The binder covers a largely helical surface of an HTH araC/xylS-type domain-containing protein from Enterobacterales, where nonpolar patches lie among charged and amide side chains. Every structure and outcome here comes from computation, and no binding has been measured.

Target sequence: MAEVQTAEQAVLCLQLEQRLRKDDLFLDSNLTLNLLARKAGTPARHISRAINATYYCNVSQWINGFRIRHAQQLLSSSSLSVTEVMLASGFTTKSNFNREFLRISGLTPSAFRQQANLAKPPEIP

Starting binder, a 90-residue minibinder: SKIEKRIAQLESLLKSQIPRARAILKQLARDAKKLARFMANNPGDEEKRRQTREFFARLRKQNTKELAQIRKRIAILRKLLAEARKELAQ

This is the structural model for those sequences.
Amino acid sequence: MAEVQTAEQAVLCLQLEQRLRKDDLFLDSNLTLNLLARKAGTPARHISRAINATYYCNVSQWINGFRIRHAQQLLSSSSLSVTEVMLASGFTTKSNFNREFLRISGLTPSAFRQQANLAKPPEIP
Amino acid sequence: SKIEKRIAQLESLLKSQIPRARAILKQLARDAKKLARFMANNPGDEEKRRQTREFFARLRKQNTKELAQIRKRIAILRKLLAEARKELAQ
Repeated sequence: MAEVQTAEQAVLCLQLEQRLRKDDLFLDSNLTLNLLARKAGTPARHISRAINATYYCNVSQWINGFRIRHAQQLLSSSSLSVTEVMLASGFTTKSNFNREFLRISGLTPSAFRQQANLAKPPEIP
Repeated sequence: SKIEKRIAQLESLLKSQIPRARAILKQLARDAKKLARFMANNPGDEEKRRQTREFFARLRKQNTKELAQIRKRIAILRKLLAEARKELAQ
């Protein structure tokens, strides 16, 4: 049963998002809930509670949302390999990357790139 | 100073969210143009047309959901900011 987010939880989630985006912290593969809590000056359990109440997911899934949107942009805008996109997006294993990409995008990374490329005008040398 | 710090905090968060909403609206417009161009350039390939429509429908759904979240956040921030400014004026 989803609980209505409090105004204080909404502000906390926005402050956390602002911190995640600063210096692209969400792309750091070593980022943990404890590190985020330390940087934000907020107990880890308050972060976990606010994210669960707001987004109905755990903190890792929430961070992966930012990472997968970044991966989508790289797949659409660059010639980086899928492995390079995975690493540039803060993932260290292919299984985790592929699972999260499919969960968020509804497509595999390769299929996403293929469909994004179909929509681009052809490059003419 | 306490209420002034809260006002500054809320203003900073609001300032970060408005450009995000604008960026999403621009992306929705760009995606619509890409889909229209693809359909105009590929009239005979039913399977590619279906796959491409589904792809852009997924992107539109993702972006529309995110835009709704951002608009809700902006509404909450504006309400809190108005309350804080009213408190400061007293």

The binder's first helix sets Leu13 and Gln17 against target Leu14, and Phe38 against target Leu118. Its second helix brings Phe55 and Leu59 to target Phe112, and Leu77 and Leu80 to target Leu14 and Ala7, respectively. Each candidate carries substitutions made in the running best, initially the starting binder, and is compared with it. Residues belong to the binder unless assigned to the target.

Ile76Thr + Leu80Glu scores below the starting binder. Ile76 only grazes target Gln5 and Ala10, while Leu80 rests on target Ala7. Both new side chains meet that alanine, and Leu10 gains contact with target Val11. A methyl group offers nothing to a hydroxyl or carboxylate, so the added polarity may be the cost.

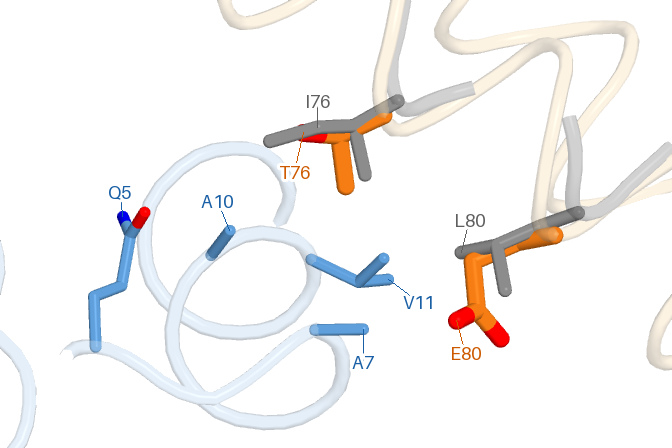
Ile76Thr + Leu80Glu beside target Gln5, Ala7, Ala10 and Val11, with old side chains in gray, new ones in orange and target residues in blue. In every panel, a dashed line is a polar contact in that particular model; the discussion ignores those that don't recur across predictions.

Phe55Ser + Leu59Lys gives a large predicted loss. In the starting binder, Phe55 lies against target Leu107, Phe112, Gln115 and Ala116, and Leu59 adds to the cover on Phe112. The candidate cannot be placed reliably on the target, so its contacts are unknown. A small hydroxyl and a charged amine are plausibly poor replacements on this mostly nonpolar patch.

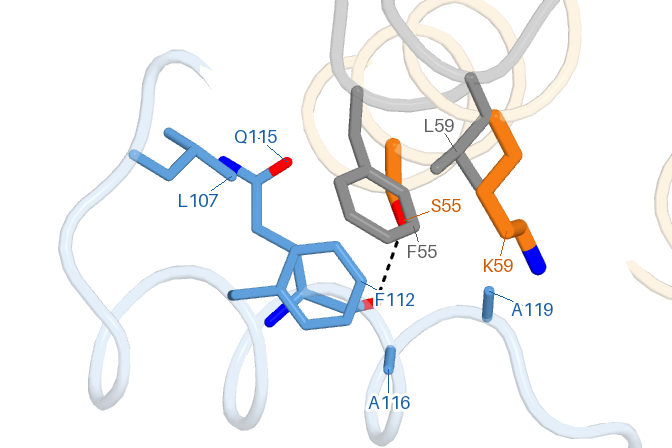
Phe55Ser + Leu59Lys with target Leu107, Phe112, Gln115, Ala116 and Ala119.

With Ile3Leu + Asp31Asn, predicted binding is reduced. Neither first-helix position touches the target consistently, before or after, and the contacts leave the loss unexplained.

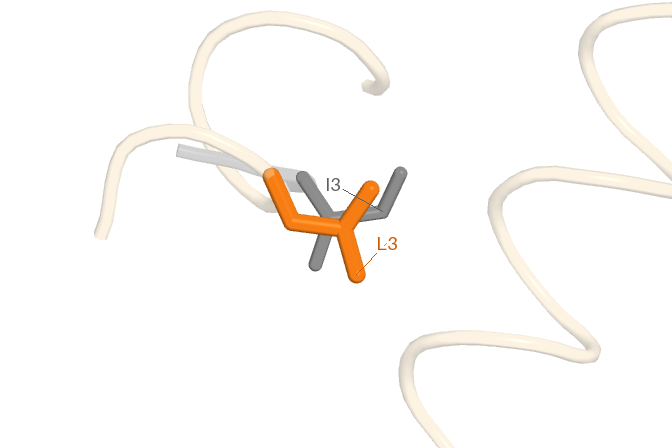
Ile3Leu, with no target residue near enough to draw.

Asn41Arg + Thr52Gln scores above the starting binder and becomes the running best. Asn41 has no stable partner, whereas the longer arginine hydrogen-bonds to the backbone of target Ala119 and Lys120 and lies against target Pro121 and Pro122. Thr52 only brushes target Gln115, but Gln52 bonds to both its side chain and its backbone. Arg58 loses contact with target Leu107. Longer hydrogen-bond donors appear to suit the target's C-terminal end, though the credit cannot be divided between them.

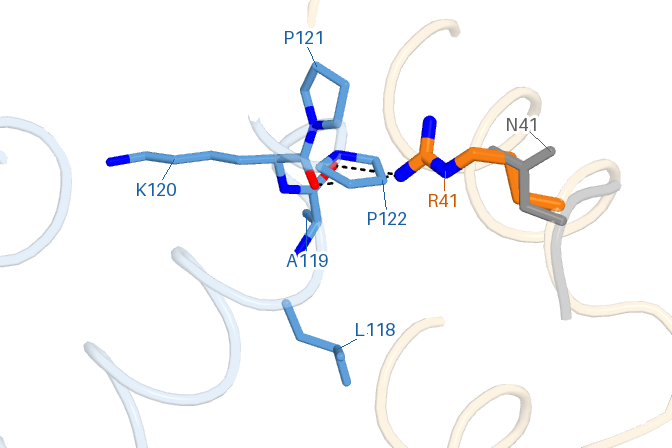
Asn41Arg with target residues Leu118 through Pro122.

Ser16Tyr + Glu66Pro brings a predicted loss. Tyrosine trades the serine's hydrogen bond to target Gln18 for packing on Gln18 and Arg21 and a bond to that arginine. Position 66 stays at the fringe of target Arg69, to which the Gln62 backbone gains a bond. Proline lacks the amide hydrogen a helix needs, so strain in the second helix may outweigh the added contacts.

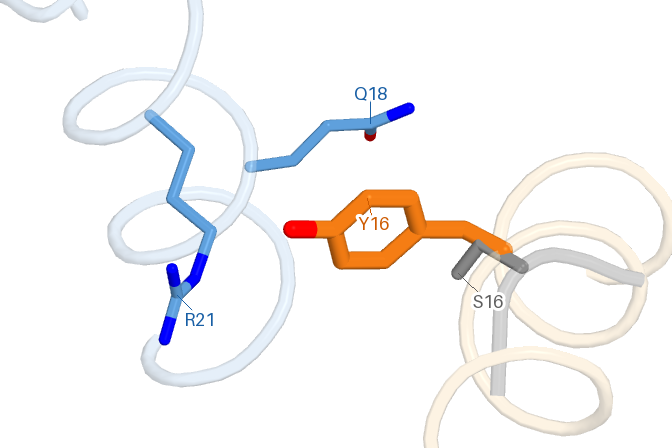
Ser16Tyr beside target Gln18 and Arg21.

Gln9Ile + Ile76Leu leaves predicted binding essentially unchanged. Position 9 exchanges a hydrogen bond with target Gln15 for packing against it. Ile76 rests on target Ala7 in the running best, but Leu76 only skims target Ala10, and Leu80 also leaves Ala7. Arg58 gains contacts with target Gly106 and Leu107. These shifts may offset one another, and neither substitution is kept.

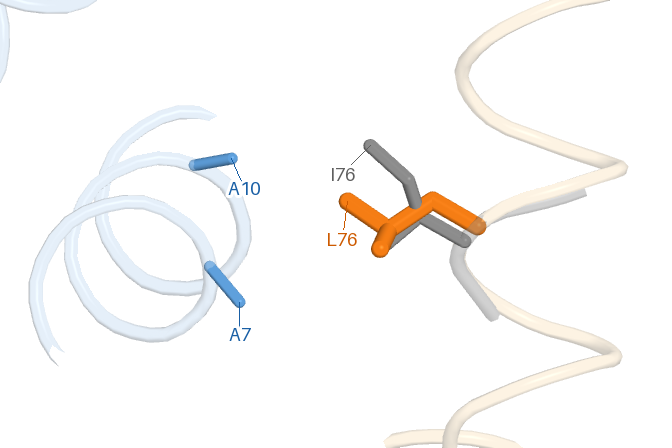
Ile76Leu near target Ala7 and Ala10.

Arg6Trp + Arg58Lys scores level with the running best. Tryptophan gives up a salt bridge to target Glu8 and settles on target Val11. Lys58, still long and positive, keeps the contact with target Gly106 and adds Leu107. The salt bridge seems replaceable.

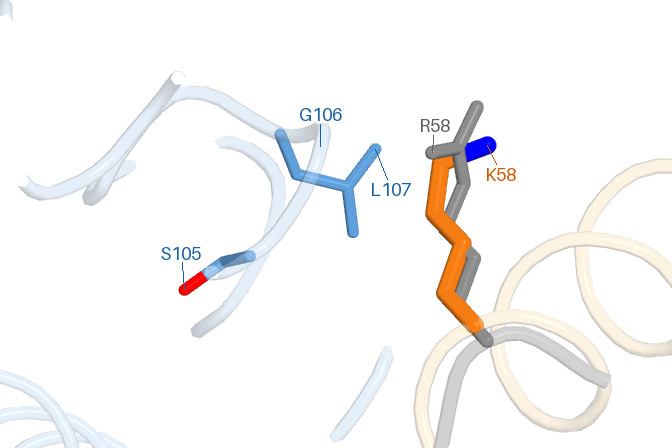
Arg58Lys beside target Ser105, Gly106 and Leu107.

For Arg20Glu + Leu77Glu, predicted binding is sharply reduced. Arg20 pairs with target Glu17 while lying near the like-charged target Arg21. Glutamate reverses this arrangement, keeping one attraction and one repulsion. Glu77 still meets target Leu14, and Arg58 gains a bond to the target Gly106 backbone. A carboxylate pressed against leucine is the likelier liability, although the pair does not isolate it.

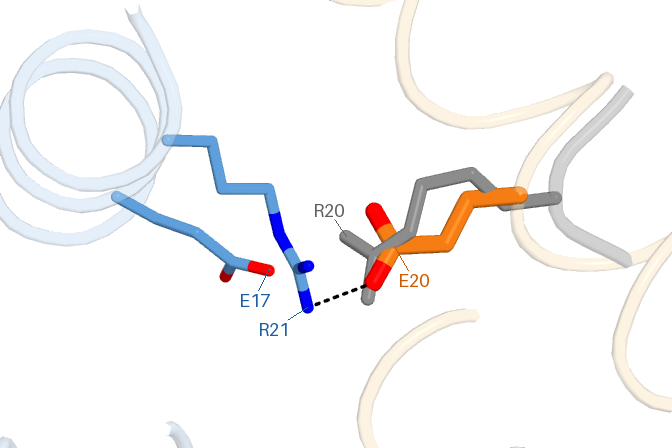
Arg20Glu with target Glu17 and Arg21.

Gln17Trp + Leu77Asn scores below the running best. Both positions keep their contact with target Leu14, and the tryptophan also reaches target Glu17. Glu66 gains a salt bridge to target Arg21, and Arg73 packs against target Tyr55. The loss despite these additions fits a preference for nonpolar character at position 77, though the bulky indole could also be responsible.

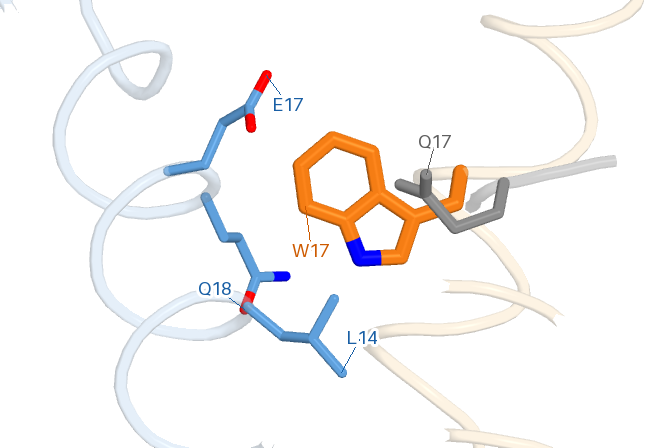
Gln17Trp among target Leu14, Glu17 and Gln18.

Gln17Arg + Glu66Ser produces a large predicted loss. Arg17 keeps the packing on target Leu14 and adds a bond to its backbone. Ser66 hydrogen-bonds to target Arg69, which the glutamate scarcely reaches, while Ile76 leaves target Ala7. The contacts do not explain so large a drop. One possibility is charge, since the binder gains a positive group and loses a negative one near target arginines.

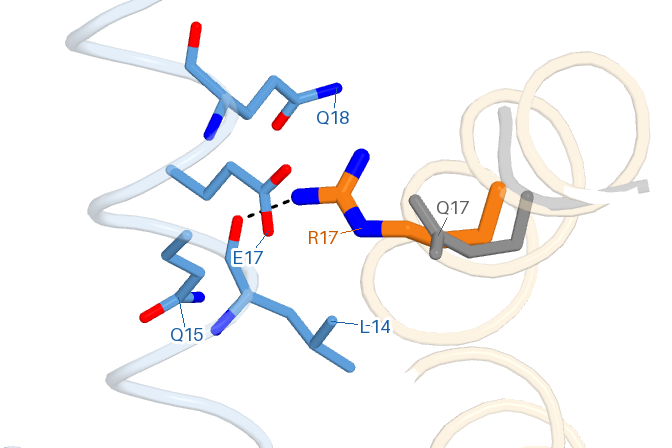
Gln17Arg with target Leu14, Gln15, Glu17 and Gln18.

Arg20Tyr + Glu66Asp makes no clear difference to predicted binding. Tyrosine gives up the salt bridge to target Glu17 but removes the repulsion from target Arg21, which it packs against and hydrogen-bonds to. Asp66 forms a salt bridge with target Arg69. Arg6 and Ile76 lose their contacts with target Glu8 and Ala7, so gains and losses may balance.

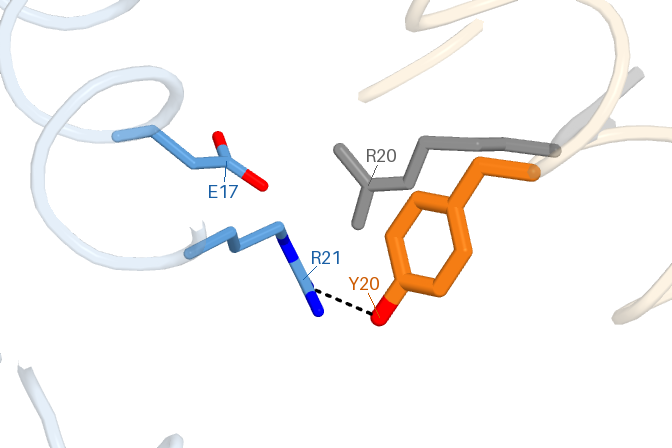
Arg20Tyr beside target Glu17 and Arg21.

Arg20Trp + Leu80Ile yields a predicted loss. Tryptophan lies across target Glu17 and Arg21 without the arginine's salt bridge or the hydrogen bond seen with tyrosine. Ile80 stays on target Ala7, and the Gln62 backbone gains a bond to target Arg69. Covering two charges without pairing either may be costly, as may a β-branched residue in the helix.

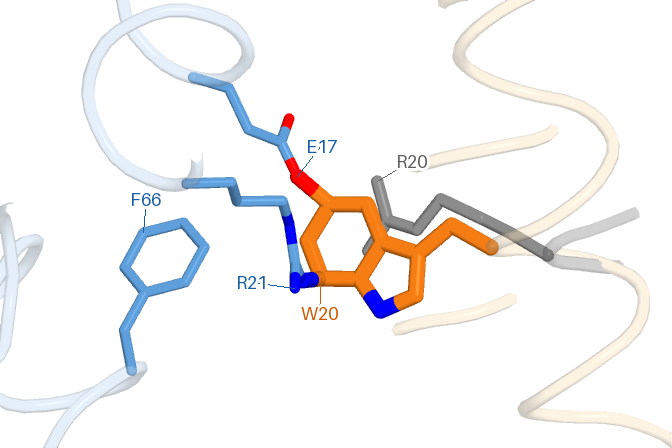
Arg20Trp with target Glu17, Arg21 and Phe66.

Phe55Gln + Ile76Leu scores far below the running best. Glutamine still touches target Leu107 and Gln115 but no longer reaches Phe112 or Ala116. Nearby hydrogen bonds go too: from Gln51 to target Gln115, from Gln52 to that residue's backbone, and from Gln62 to target Gln72. Leu76 stays on target Ala7 and was tolerated in an earlier pairing, which points to position 55 as the probable cause.

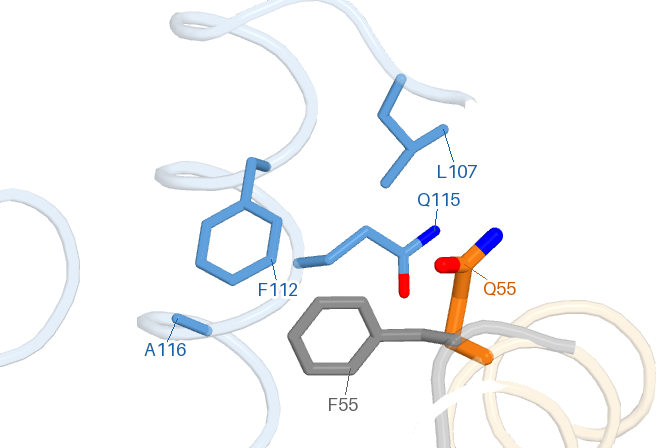
Phe55Gln facing target Leu107, Phe112, Gln115 and Ala116.

With Arg58Thr + Glu66Pro, predicted binding falls steeply. Arg58 rests on target Gly106, whereas the short threonine only grazes target Ser105. Pro66 remains marginal to target Arg69, and Gln62 gains a bond to the target Ile104 backbone. Both candidates carrying this proline lose ground, consistent with a disturbed helix, and the shorter reach at position 58 may add to the cost.

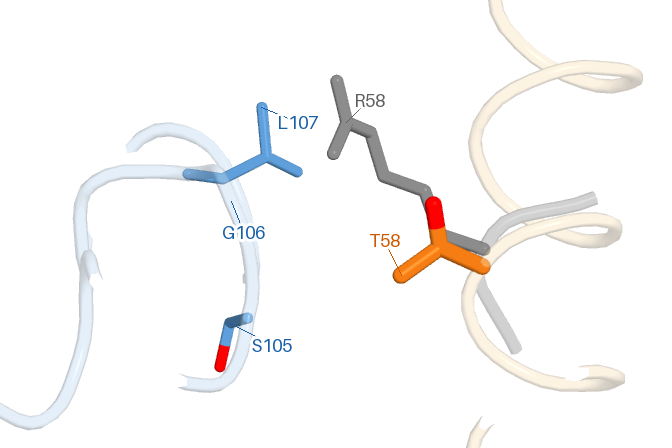
Arg58Thr near target Ser105, Gly106 and Leu107.

Phe55Asn + Arg73Gln scores about the same as the running best. Of the ring's partners, Asn55 retains only target Leu107, but Phe56, Leu59 and Gln62 gain packing on target Gln115, Leu107 and Ile104, respectively. Gln73 drops the salt bridge to target Glu17, keeps its contacts with target Leu14 and Tyr55, and adds target Ala10. Arg6 loses its salt bridge, and Arg41 its hold on target Lys120 and Pro122. The ring at position 55 is therefore not indispensable, perhaps because its neighbors repack or because Gln73 offsets its removal.

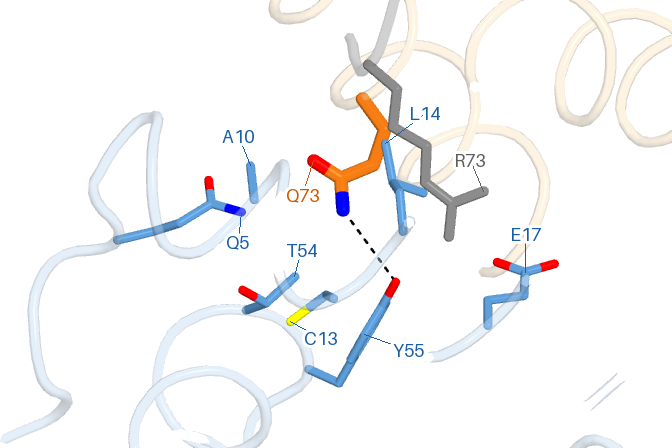
Arg73Gln with target Gln5, Ala10, Cys13, Leu14, Glu17, Thr54 and Tyr55.

Phe38His + Leu59Thr results in a large predicted loss. Histidine hardly reaches target Leu118, on which Phe38 rests, and threonine loses the leucine's contact with target Phe112 without finding another. The bond from Gln62 to target Gln72 also disappears. Smaller, more polar side chains probably leave both hydrophobic partners poorly covered.

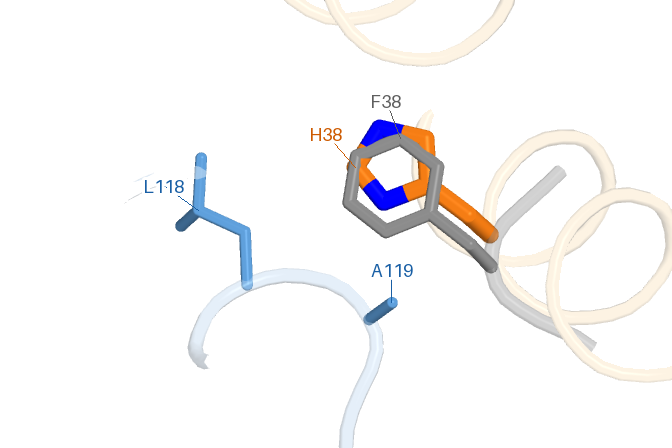
Phe38His beside target Leu118 and Ala119.

Predicted binding holds steady with Arg6His + Gln9Thr. The shorter side chains give up the salt bridge to target Glu8 and the hydrogen bond to target Gln15, and Ile76 slips off target Ala7. As with the earlier substitutions at positions 6 and 9, these polar contacts appear to contribute little.

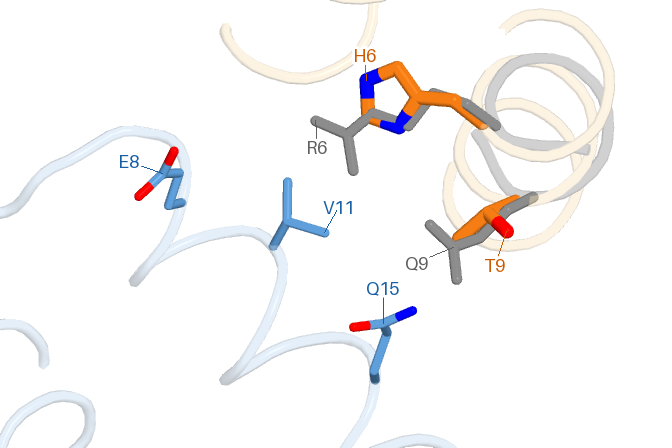
Arg6His + Gln9Thr near target Glu8, Val11 and Gln15.

Ile24Leu + Arg73His gives a predicted gain and becomes the running best. Ile24 has no consistent target contact, and Leu24 just reaches target Arg69. His73 gives up the arginine's salt bridge to target Glu17 and hydrogen bond to target Tyr55, and packs on target Ala10 as well as Leu14. A compact, largely neutral side chain may fit this nonpolar spot better, in keeping with Gln73, although leucine's higher helix propensity could also contribute.

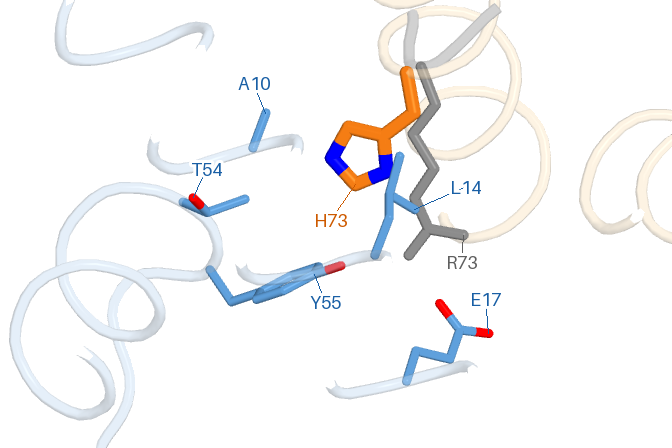
Arg73His with target Ala10, Leu14, Glu17, Thr54 and Tyr55.

Lys48Gly + Asn63Asp scores on a par with the running best and is not kept. Glycine removes the lysine's packing on target Leu118, and Gln52 loses its packing on target Leu118 and Ala119. Asp63 turns a hydrogen bond with target Arg69 into a salt bridge, and Arg37 gains contact with target Pro121. The new charge pair may compensate for the lost packing.

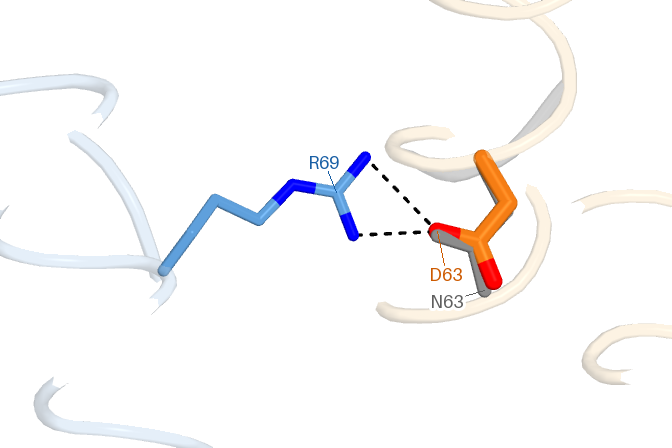
Asn63Asp facing target Arg69.

The best design overall carries Ile24Leu + Asn41Arg + Thr52Gln + Arg73His. It scores far above the starting binder, and its interface is predicted with confidence.

Final binder: SKIEKRIAQLESLLKSQIPRARALLKQLARDAKKLARFMARNPGDEEKRRQQREFFARLRKQNTKELAQIRKHIAILRKLLAEARKELAQ

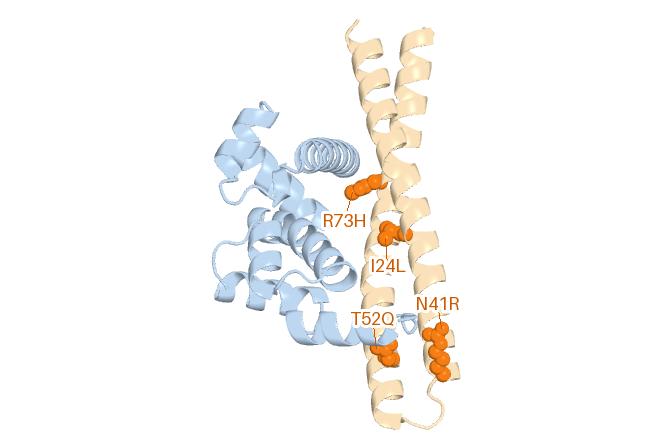
The final complex, with the target in pale blue, the binder in pale orange and the side chains that differ from the start as orange spheres.

The predictions favor a binder that covers two nonpolar regions of this target, although paired substitutions make each single-position preference an inference. Around target Leu107, Phe112 and Leu118, they favor large hydrophobic side chains: Phe38, Leu59 and Phe55, the last replaced without loss only by asparagine alongside Gln73. Around target Ala7, Ala10 and Leu14, they favor aliphatic residues at positions 76, 77 and 80 and a compact histidine at 73. Leu13 and Phe56 also pack at the interface but are untested.

At the target's C-terminal end, the models favor the long hydrogen-bond donors Arg41 and Gln52, which reach target Gln115 and the proline-rich tail. Position 58 appears to suit a long basic residue, position 66 an acid facing target Arg69, and position 20 arginine or tyrosine. Position 17 fares best as glutamine, while positions 6 and 9 are permissive. The predictions argue against proline at 66, polar or charged residues at 59, 77 and 80, and relying on added hydrogen bonds or salt bridges alone, since several candidates gain these and still score lower.